Biochemist: What surface of the target does this binder cover?

Structural biologist: A patch made mostly of loops and short stretches of strand, where exposed aromatic and aliphatic side chains lie among charged ones.

Biochemist: The target is a DUF2513 domain-containing protein from Gammaproteobacteria: MFSIHIEEFFLDCTKILKQLYMSFPMKSNVFVEDISGPDQADEYGLHSDRFQSCFGAMLWLEQERFIKFESTLKQEAIDQATLTSKGLKLMSSICHDQQINVLTEQIHPIIEGLKGLPNIDTLNHIMKHGTSSQLAIAMQHLIHKYSDN

The starting design is a 73-residue minibinder: GDEAERRRLEEILQRLYLSIYYFLNDPDPDDIVLEADLRDPNAPERSRERRAREKARYRKLLENFAEVQRKLA

Backbone model:
């Protein structure tokens, strides 16, 4: 079981990767508010912890070579972003992970019993029908599987 | 003052410094044109609104940086 901030991290990773998958191969800006929602800056003008964690997830995905971008934009966005080959493999590959397949069957056994779905489709099903904990487990397994390139 | 309060204010000051630094040194997203933005008819309005919010936030960061700095002096 993950703490809430780790579940949010994996949710943010999923949303970032999904947006870039949908725009691939076109470069795009990814704005933090489009992933984690509108920011409630504090009394000092500092971005909320939720906002900063989401921005951190963007930086982490680039550092781990799942995405690439030209620059950051005032801590609010990443500029000219797209998936790397590793990120594309993660999202487009057929889901053979046994733990993820068991998870999707628990959510909706009839629909999720179909073999041969790309990981993006599996993640979309979990986002629509599962819990944030289930999504975090799935995303953790996928990130781990593709991290060692 | 209180050691815990001083540590809290030092952390806030560091965060204010970094936010100001990135505001001054990162490119303005509203000066960059992307293919995806050219297809979105709402991009100019979002850009203007974002710029206004960030200008107001930057002013607040500067004021609070000076105030926290005074409290730690």
């Amino acid at each position: 079981m993950f703490s809430i901030h780790i579940e949010e991290f994996f949710l943010d990773c999923t949303k970032i990767l999904k947006q870039l998958y949908m725009s691939f191969p076109m470069k795009s800006n990814v704005f933090v508010e489009d992933i984690s929602g509108p920011d409630q800056a504090d009394e000092y003008g500092l971005h909320s912890d939720r906002f900063q964690s989401c921005f951190g997830a963007m930086l982490w995905l680039e550092q781990e070579r799942f995405i690439k971008f030209e620059s950051t934009l005032k801590q609010e966005a990443i500029d000219q972003a797209t998936l790397t080959s590793k990120g594309l493999k993660l999202m487009s590959s057929i889901c053979h992970d046994q733990q993820i397949n068991v998870l999707t069957e628990q959510i909706h056994p009839i629909i999720e019993g179909l073999k041969g779905l790309p990981n993006i489709d599996t993640l979309n099903h979990i986002m629509k029908h599962g819990t944030s904990s289930q999504l975090a487990i799935a995303m953790q397994h996928l990130i781990h599987k593709y991290s060692d390139n | 003052g209180d050691e815990a309060e001083r540590r809290r204010l030092e952390e806030i000051l560091q965060r204010l410094y970094l936010s100001i630094y990135y505001f001054l040194n990162d490119p303005d997203p509203d000066d960059i044109v992307l293919e995806a933005d050219l297809r979105d008819p709402n991009a100019p309005e979002r850009s203007r609104e974002r710029r206004a919010r960030e200008k107001a936030r930057y002013r607040k960061l500067l004021e609070n940086f000076a105030e926290v700095q005074r409290k730690l002096a």

Structural biologist: Every structure here is computed, and so is every verdict on binding; nothing is measured. Each variant carries one binder mutation and is compared with the template, the best design up to that point.

Biochemist: Rate Phe23 to Tyr for its effect on binding.

Structural biologist: Neutral, by prediction, so Phe23 stays. Either ring at this helix 1 position rests against target Lys74, and the backbone hydrogen bond to that residue persists. The added hydroxyl finds no partner.

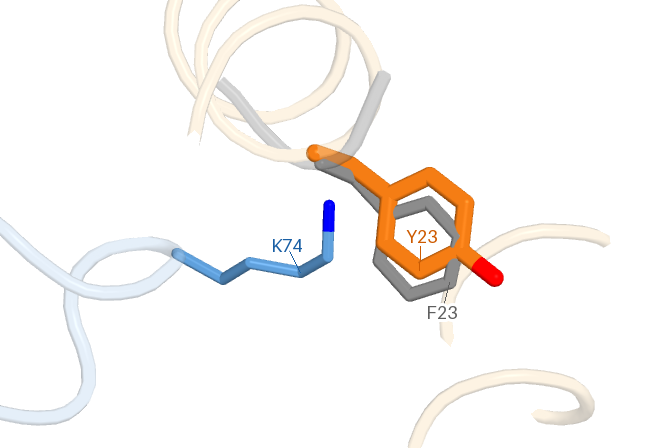
Phe23 to Tyr beside target Lys74, with the old side chain gray, the new one orange and target residues blue. Dashes in these pictures mark polar contacts in a single prediction; the text follows the consensus of the predictions, so the two can differ.

Biochemist: Is Arg53 to Asn bad news for binding?

Structural biologist: No, the prediction is neither good nor bad, and the template is unchanged. Arg53, in helix 3, forms a salt bridge with target Glu33, while the shorter Asn makes no lasting contact. That bridge seems dispensable here.

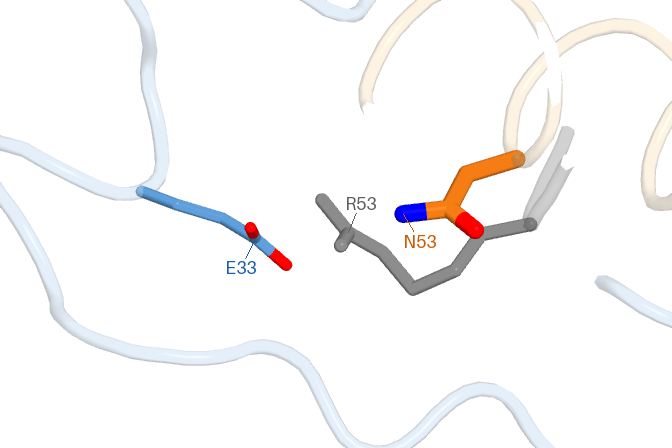
Arg53 to Asn, with target Glu33.

Biochemist: Before I put Ala36 to Asp on the order sheet, does it hurt binding?

Structural biologist: No, it's predicted to be essentially neutral. Ala36, in helix 2, only grazes target Lys27, and Asp settles on no partner despite that nearby positive charge. The template keeps Ala.

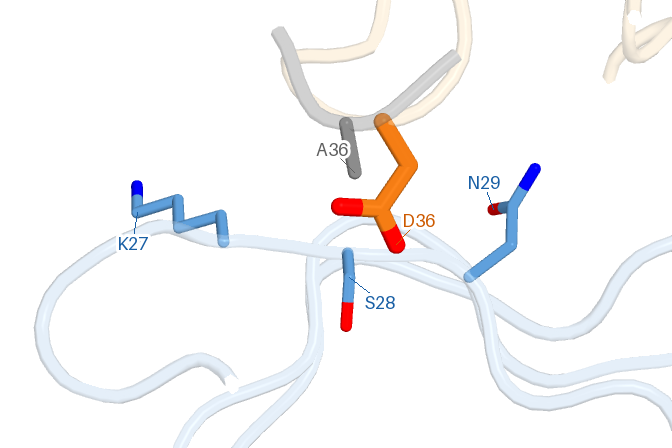
Ala36 to Asp, with target Lys27, Ser28 and Asn29.

Biochemist: Is the Leu16 to Lys variant a stronger binder?

Structural biologist: No, it's predicted to be weaker, so Leu16 stays. This helix 1 leucine lies against target Leu46, and with Lys the binder cannot be placed reliably. A charged group probably suits that hydrophobic contact poorly.

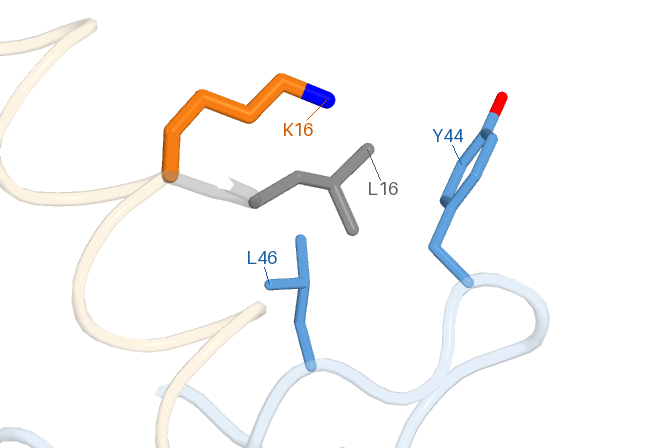
Leu16 to Lys, laid onto the template's pose, with target Tyr44 and Leu46.

Biochemist: Compared with the template, does Arg57 to Thr improve binding?

Structural biologist: No, predicted binding declines, and Arg57 remains. From helix 3 it lies along target Gly45 and His47, hydrogen bonding to the Gly45 backbone and to His47. The variant's docking is uncertain, but a short, branched Thr presumably cannot span that distance.

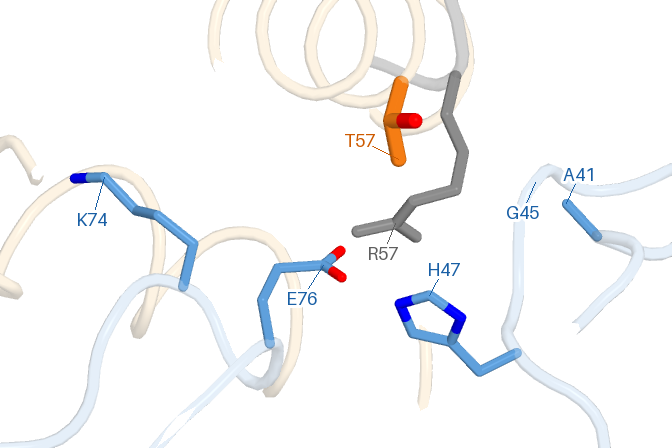
Arg57 to Thr, with target residues including Gly45 and His47.

Biochemist: How do you rate Asp26 to Glu?

Structural biologist: Beneficial in the prediction, and this variant becomes the template. In the loop after helix 1, Asp26 hydrogen bonds to target Thr72 and Lys74 and touches Leu73. The longer Glu keeps only the contact with Lys74 and a hydrogen bond to its backbone, while binder Ile32 now meets target Leu73. The loop may sit more comfortably, though the contacts don't clearly explain the gain.

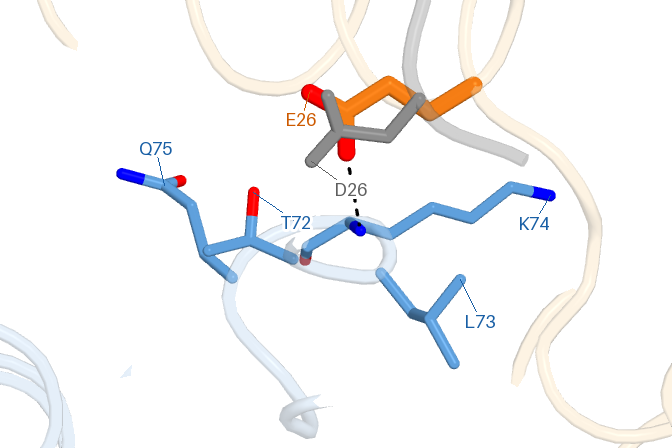
Asp26 to Glu, with target Thr72, Leu73, Lys74 and Gln75.

Biochemist: Is Glu54 to Arg bad news?

Structural biologist: No, it's good news for predicted binding, and Arg54 is carried forward. Glu54, in helix 3, holds a negative charge close to target Glu76. Arg forms a salt bridge with that glutamate and also lies against target Lys74. Turning a repulsion into an attraction is the likely benefit.

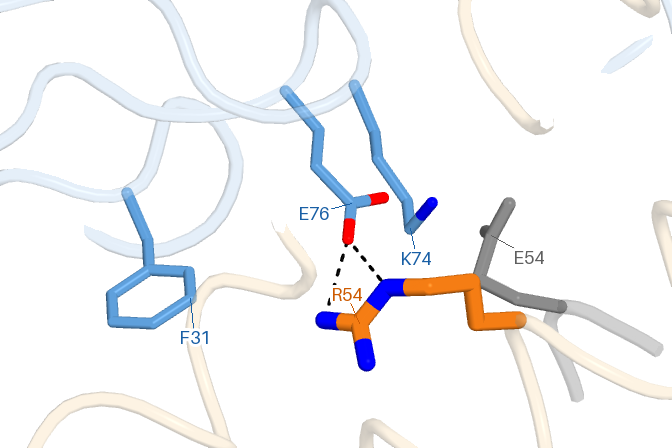
Glu54 to Arg, with target Phe31, Lys74 and Glu76.

Biochemist: Before I order Asp30 to Val, does it hurt binding?

Structural biologist: No, it's expected to make little difference, so Asp30 stays. This loop residue only brushes target Phe31, and Val makes no persistent contact. Hydrophobicity has little to offer when nothing is buried against the target.

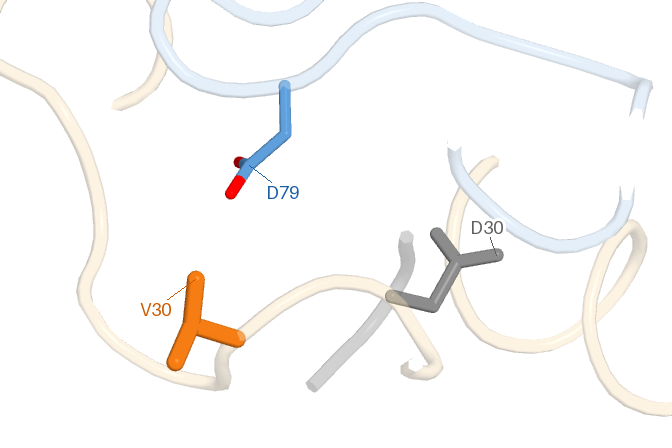
Asp30 to Val, with the old binder laid onto the new pose and target Asp79 drawn.

Biochemist: Does Asp28 to Gln make a stronger binder?

Structural biologist: No, a weaker one in the model, and it is set aside. Both loop residues touch target Lys74, but Gln lacks a negative charge to complement the lysine. The loop may also shift, since binder Pro29 loses target Lys74 and binder Ile32 loses target Leu73.

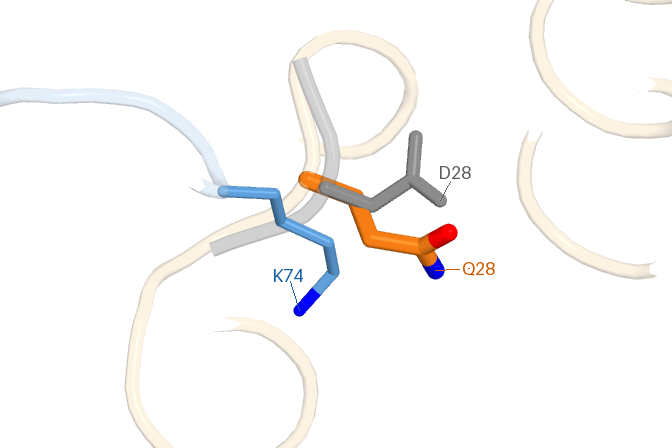
Asp28 to Gln, with target Lys74.

Biochemist: Against the template, does Ile12 to Ala improve binding?

Structural biologist: No, computed binding declines, so Ile12 is retained. Both side chains reach target Tyr44 from helix 1, and in the variant binder Leu16 touches that ring too. Ala offers less hydrophobic surface, but no lost contact accounts for the decline.

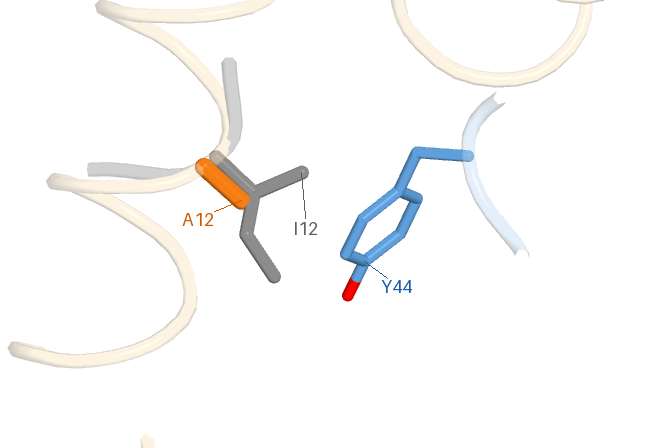
Ile12 to Ala, with target Tyr44.

Biochemist: Rate Pro29 to Tyr.

Structural biologist: Harmful, the prediction suggests, so Pro29 stays. It nestles against target Phe31, Leu73 and Lys74. Tyr keeps the first two and adds a hydrogen bond to the Leu73 backbone, but both it and binder Asp28 lose touch with Lys74. Proline's rigid ring may hold this loop in a shape that fits the target.

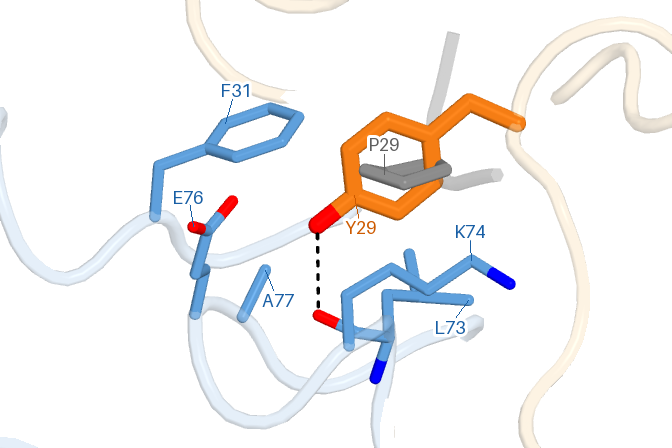
Pro29 to Tyr, with target residues including Phe31, Leu73 and Lys74.

Biochemist: Would Arg50 to Tyr be bad news?

Structural biologist: Yes, predicted binding is far worse, and the template keeps Arg. Arg50, in helix 3, leans on target Phe31. Tyr does too, while also touching target Glu33 and hydrogen bonding to Asp34, so the contacts alone don't explain the drop. Losing a positive charge near those two acids is a plausible cause.

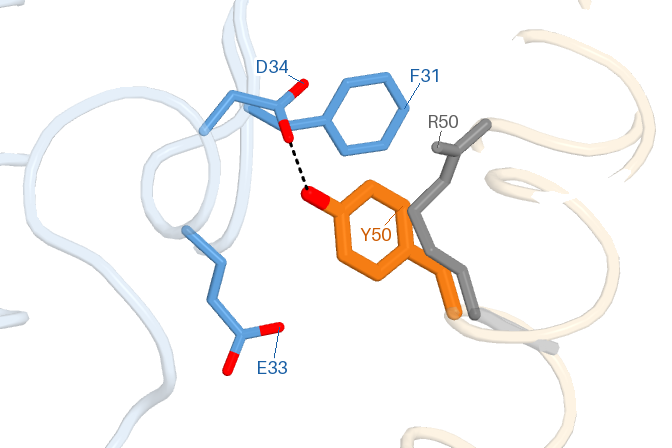
Arg50 to Tyr, with target Phe31, Glu33 and Asp34.

Biochemist: Before Arg54 to Ser goes on the order sheet, does it hurt?

Structural biologist: Yes, modelled binding suffers, so Arg54 remains. Ser scarcely reaches target Lys74 and Glu76 and cannot form the salt bridge. Binder Arg57 pairs with Glu76 instead, apparently without making up the loss. This suggests that Arg54 contributes more than the mere removal of an acid.

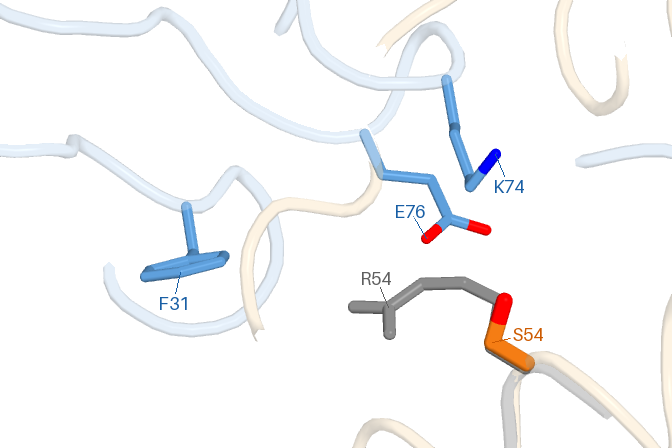
Arg54 to Ser, with target Phe31, Lys74 and Glu76.

Biochemist: Is the Arg50 to His variant stronger?

Structural biologist: No, it's predicted to be weaker and is not kept. His gives up the contact with target Phe31 and finds no other. Like Tyr, it is a largely uncharged ring, which fits a preference for a long, positive side chain here.

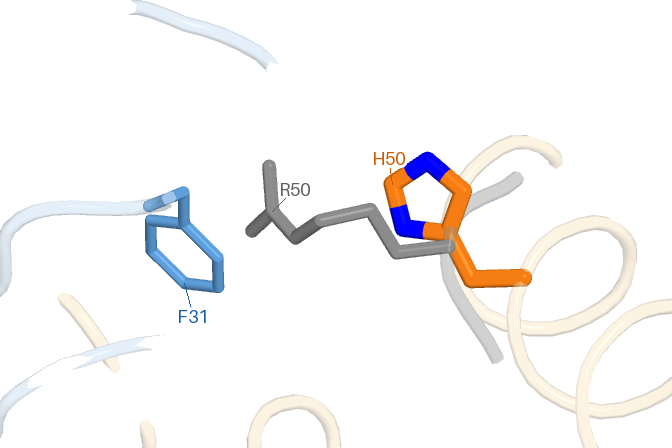
Arg50 to His, with target Phe31.

Biochemist: Relative to the template, does Asp40 to Arg improve binding?

Structural biologist: Yes, predicted binding improves, making this the new template. Asp40, in the loop after helix 2, has no stable contact, whereas Arg hydrogen bonds to the backbone of target Asn29. Binder Asp37 now bonds to that backbone as well and touches target Ser28. Arginine's reach seems to help secure this edge of the interface.

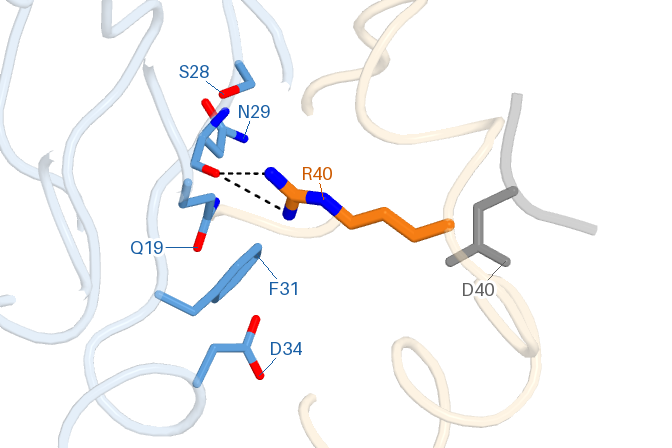
Asp40 to Arg, with target residues including Ser28, Asn29 and Asp34.

Biochemist: What is your rating for Arg15 to Phe?

Structural biologist: Very harmful, by prediction, so Arg15 stays. It rests on target Leu46 from helix 1. Phe might seem a natural partner for leucine, yet the variant has no dependable binding pose. A rigid ring may not fit where a flexible chain does, but that is conjecture.

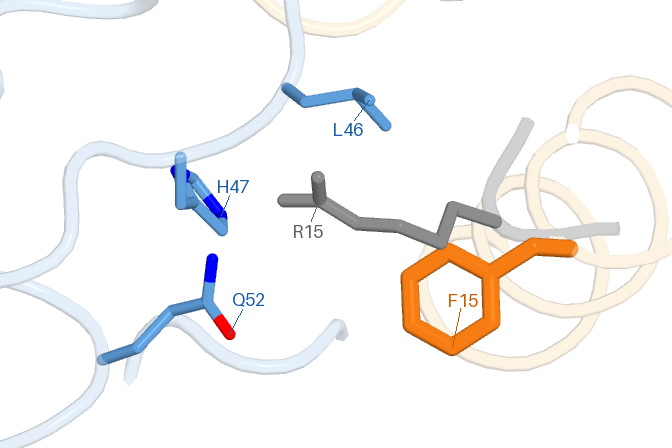
Arg15 to Phe, laid onto the template's pose, with target Leu46, His47 and Gln52.

Biochemist: Is Asp37 to Asn bad news for binding?

Structural biologist: No, the prediction is good news, and Asn37 joins the template. This helix 2 residue keeps its contact with target Ser28 and its hydrogen bond to the Asn29 backbone, and now both it and binder Leu34 fit against Asn29. A neutral amide can donate as well as accept hydrogen bonds and is easier to bury than a carboxylate, which may explain the gain.

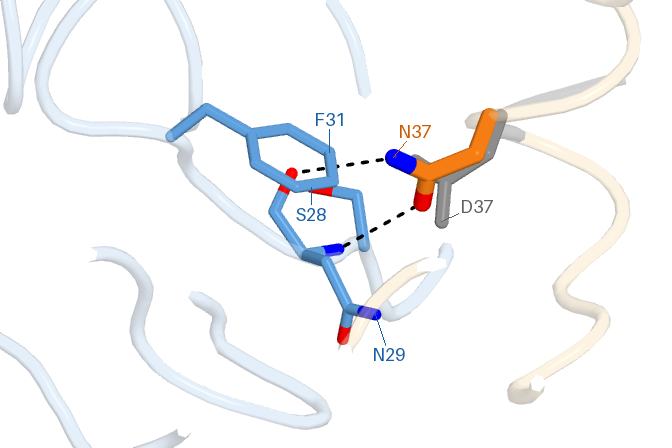
Asp37 to Asn, with target Ser28, Asn29 and Phe31.

Biochemist: Before I order Ile12 to Ala on this template, does it hurt?

Structural biologist: No, here it's predicted to be essentially neutral, and Ile12 stays. Either residue again touches target Tyr44. Since the same mutation is unfavorable on the earlier template, the value of the larger side chain may depend on the rest of the interface.

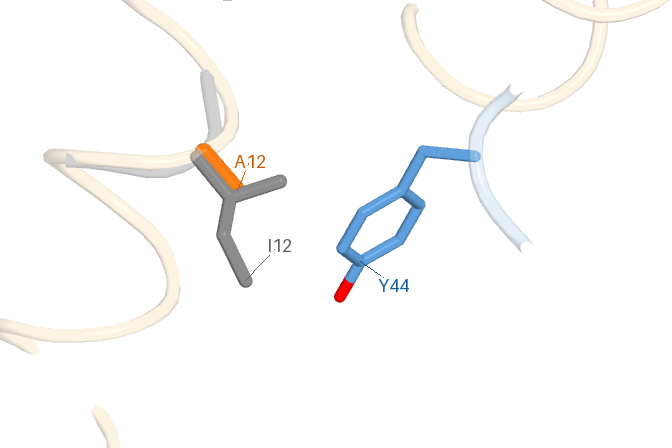
Ile12 to Ala, beside target Tyr44.

Biochemist: Compared with the template, does Asp30 to Leu improve binding?

Structural biologist: No, predicted binding declines, so Asp30 is kept. In this template it sits near the like charge of target Glu76. Leu removes that pairing but only skims target Asn29. Binder Glu26 and Asp28 gain polar contacts, while binder Pro29, Ile32 and Arg46 lose their hold on target Glu76, Leu73 and Glu33, respectively. That rearrangement may cost more than it gains.

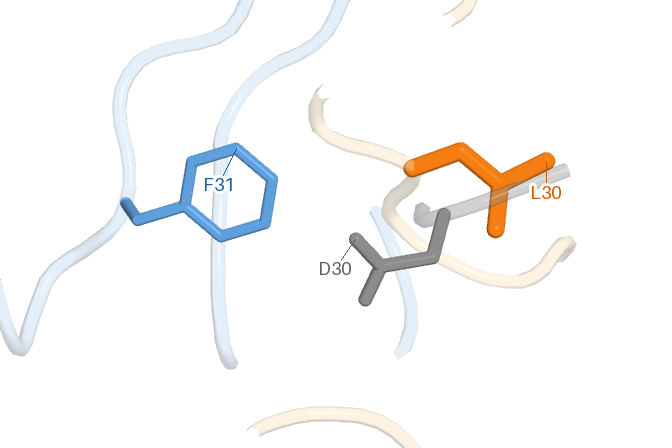
Asp30 to Leu, with target Phe31.

Biochemist: Which design is best overall?

Structural biologist: The one combining Asp26 to Glu, Glu54 to Arg, Asp40 to Arg and Asp37 to Asn: GDEAERRRLEEILQRLYLSIYYFLNEPDPDDIVLEANLRRPNAPERSRERRARRKARYRKLLENFAEVQRKLA

It is predicted to bind far better than the starting design, and its interface is modelled with confidence. In that model, binder Glu26 also reaches target Thr72 and Leu73, as the original Asp does.

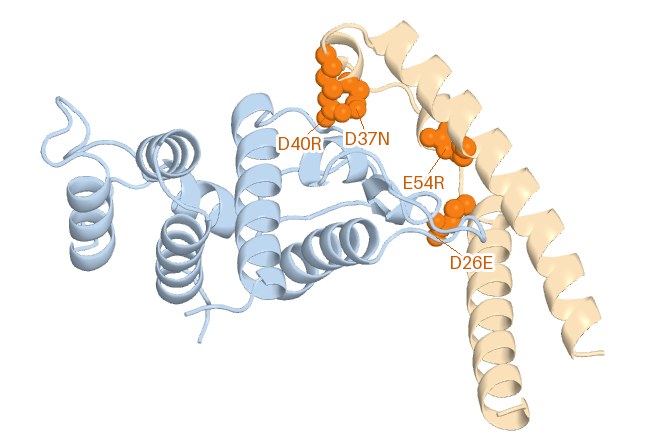
The whole final complex, with the target pale blue, the binder pale orange and side chains that differ from the start as orange spheres.

Biochemist: What does this target want from a binder?

Structural biologist: The predictions favor long, positive side chains at three places on helix 3: Arg54 paired with target Glu76, Arg50 over target Phe31 beside Glu33, and Arg57 hydrogen bonding to target Gly45 and His47. On helix 1, they favor Leu16 and Arg15 against target Leu46, with Ile12 the safer choice beside target Tyr44.

Around target Leu73 and Lys74, the preferred binder loop has Glu26, Asp28 and Pro29. Along the backbone of target Asn29, the hydrogen bond donors Asn37 and Arg40 fare better than acids. Binder positions 23, 36 and 53 each tolerate the one alternative tried.

The predictions argue against an acid or a small Ser at binder position 54, Tyr or His at 50, Thr at 57, Lys at 16 and Phe at 15. Making position 30 hydrophobic brings no benefit. An extra hydrogen bond is not enough by itself, either: Tyr adds one at both 29 and 50, and predicted binding falls each time.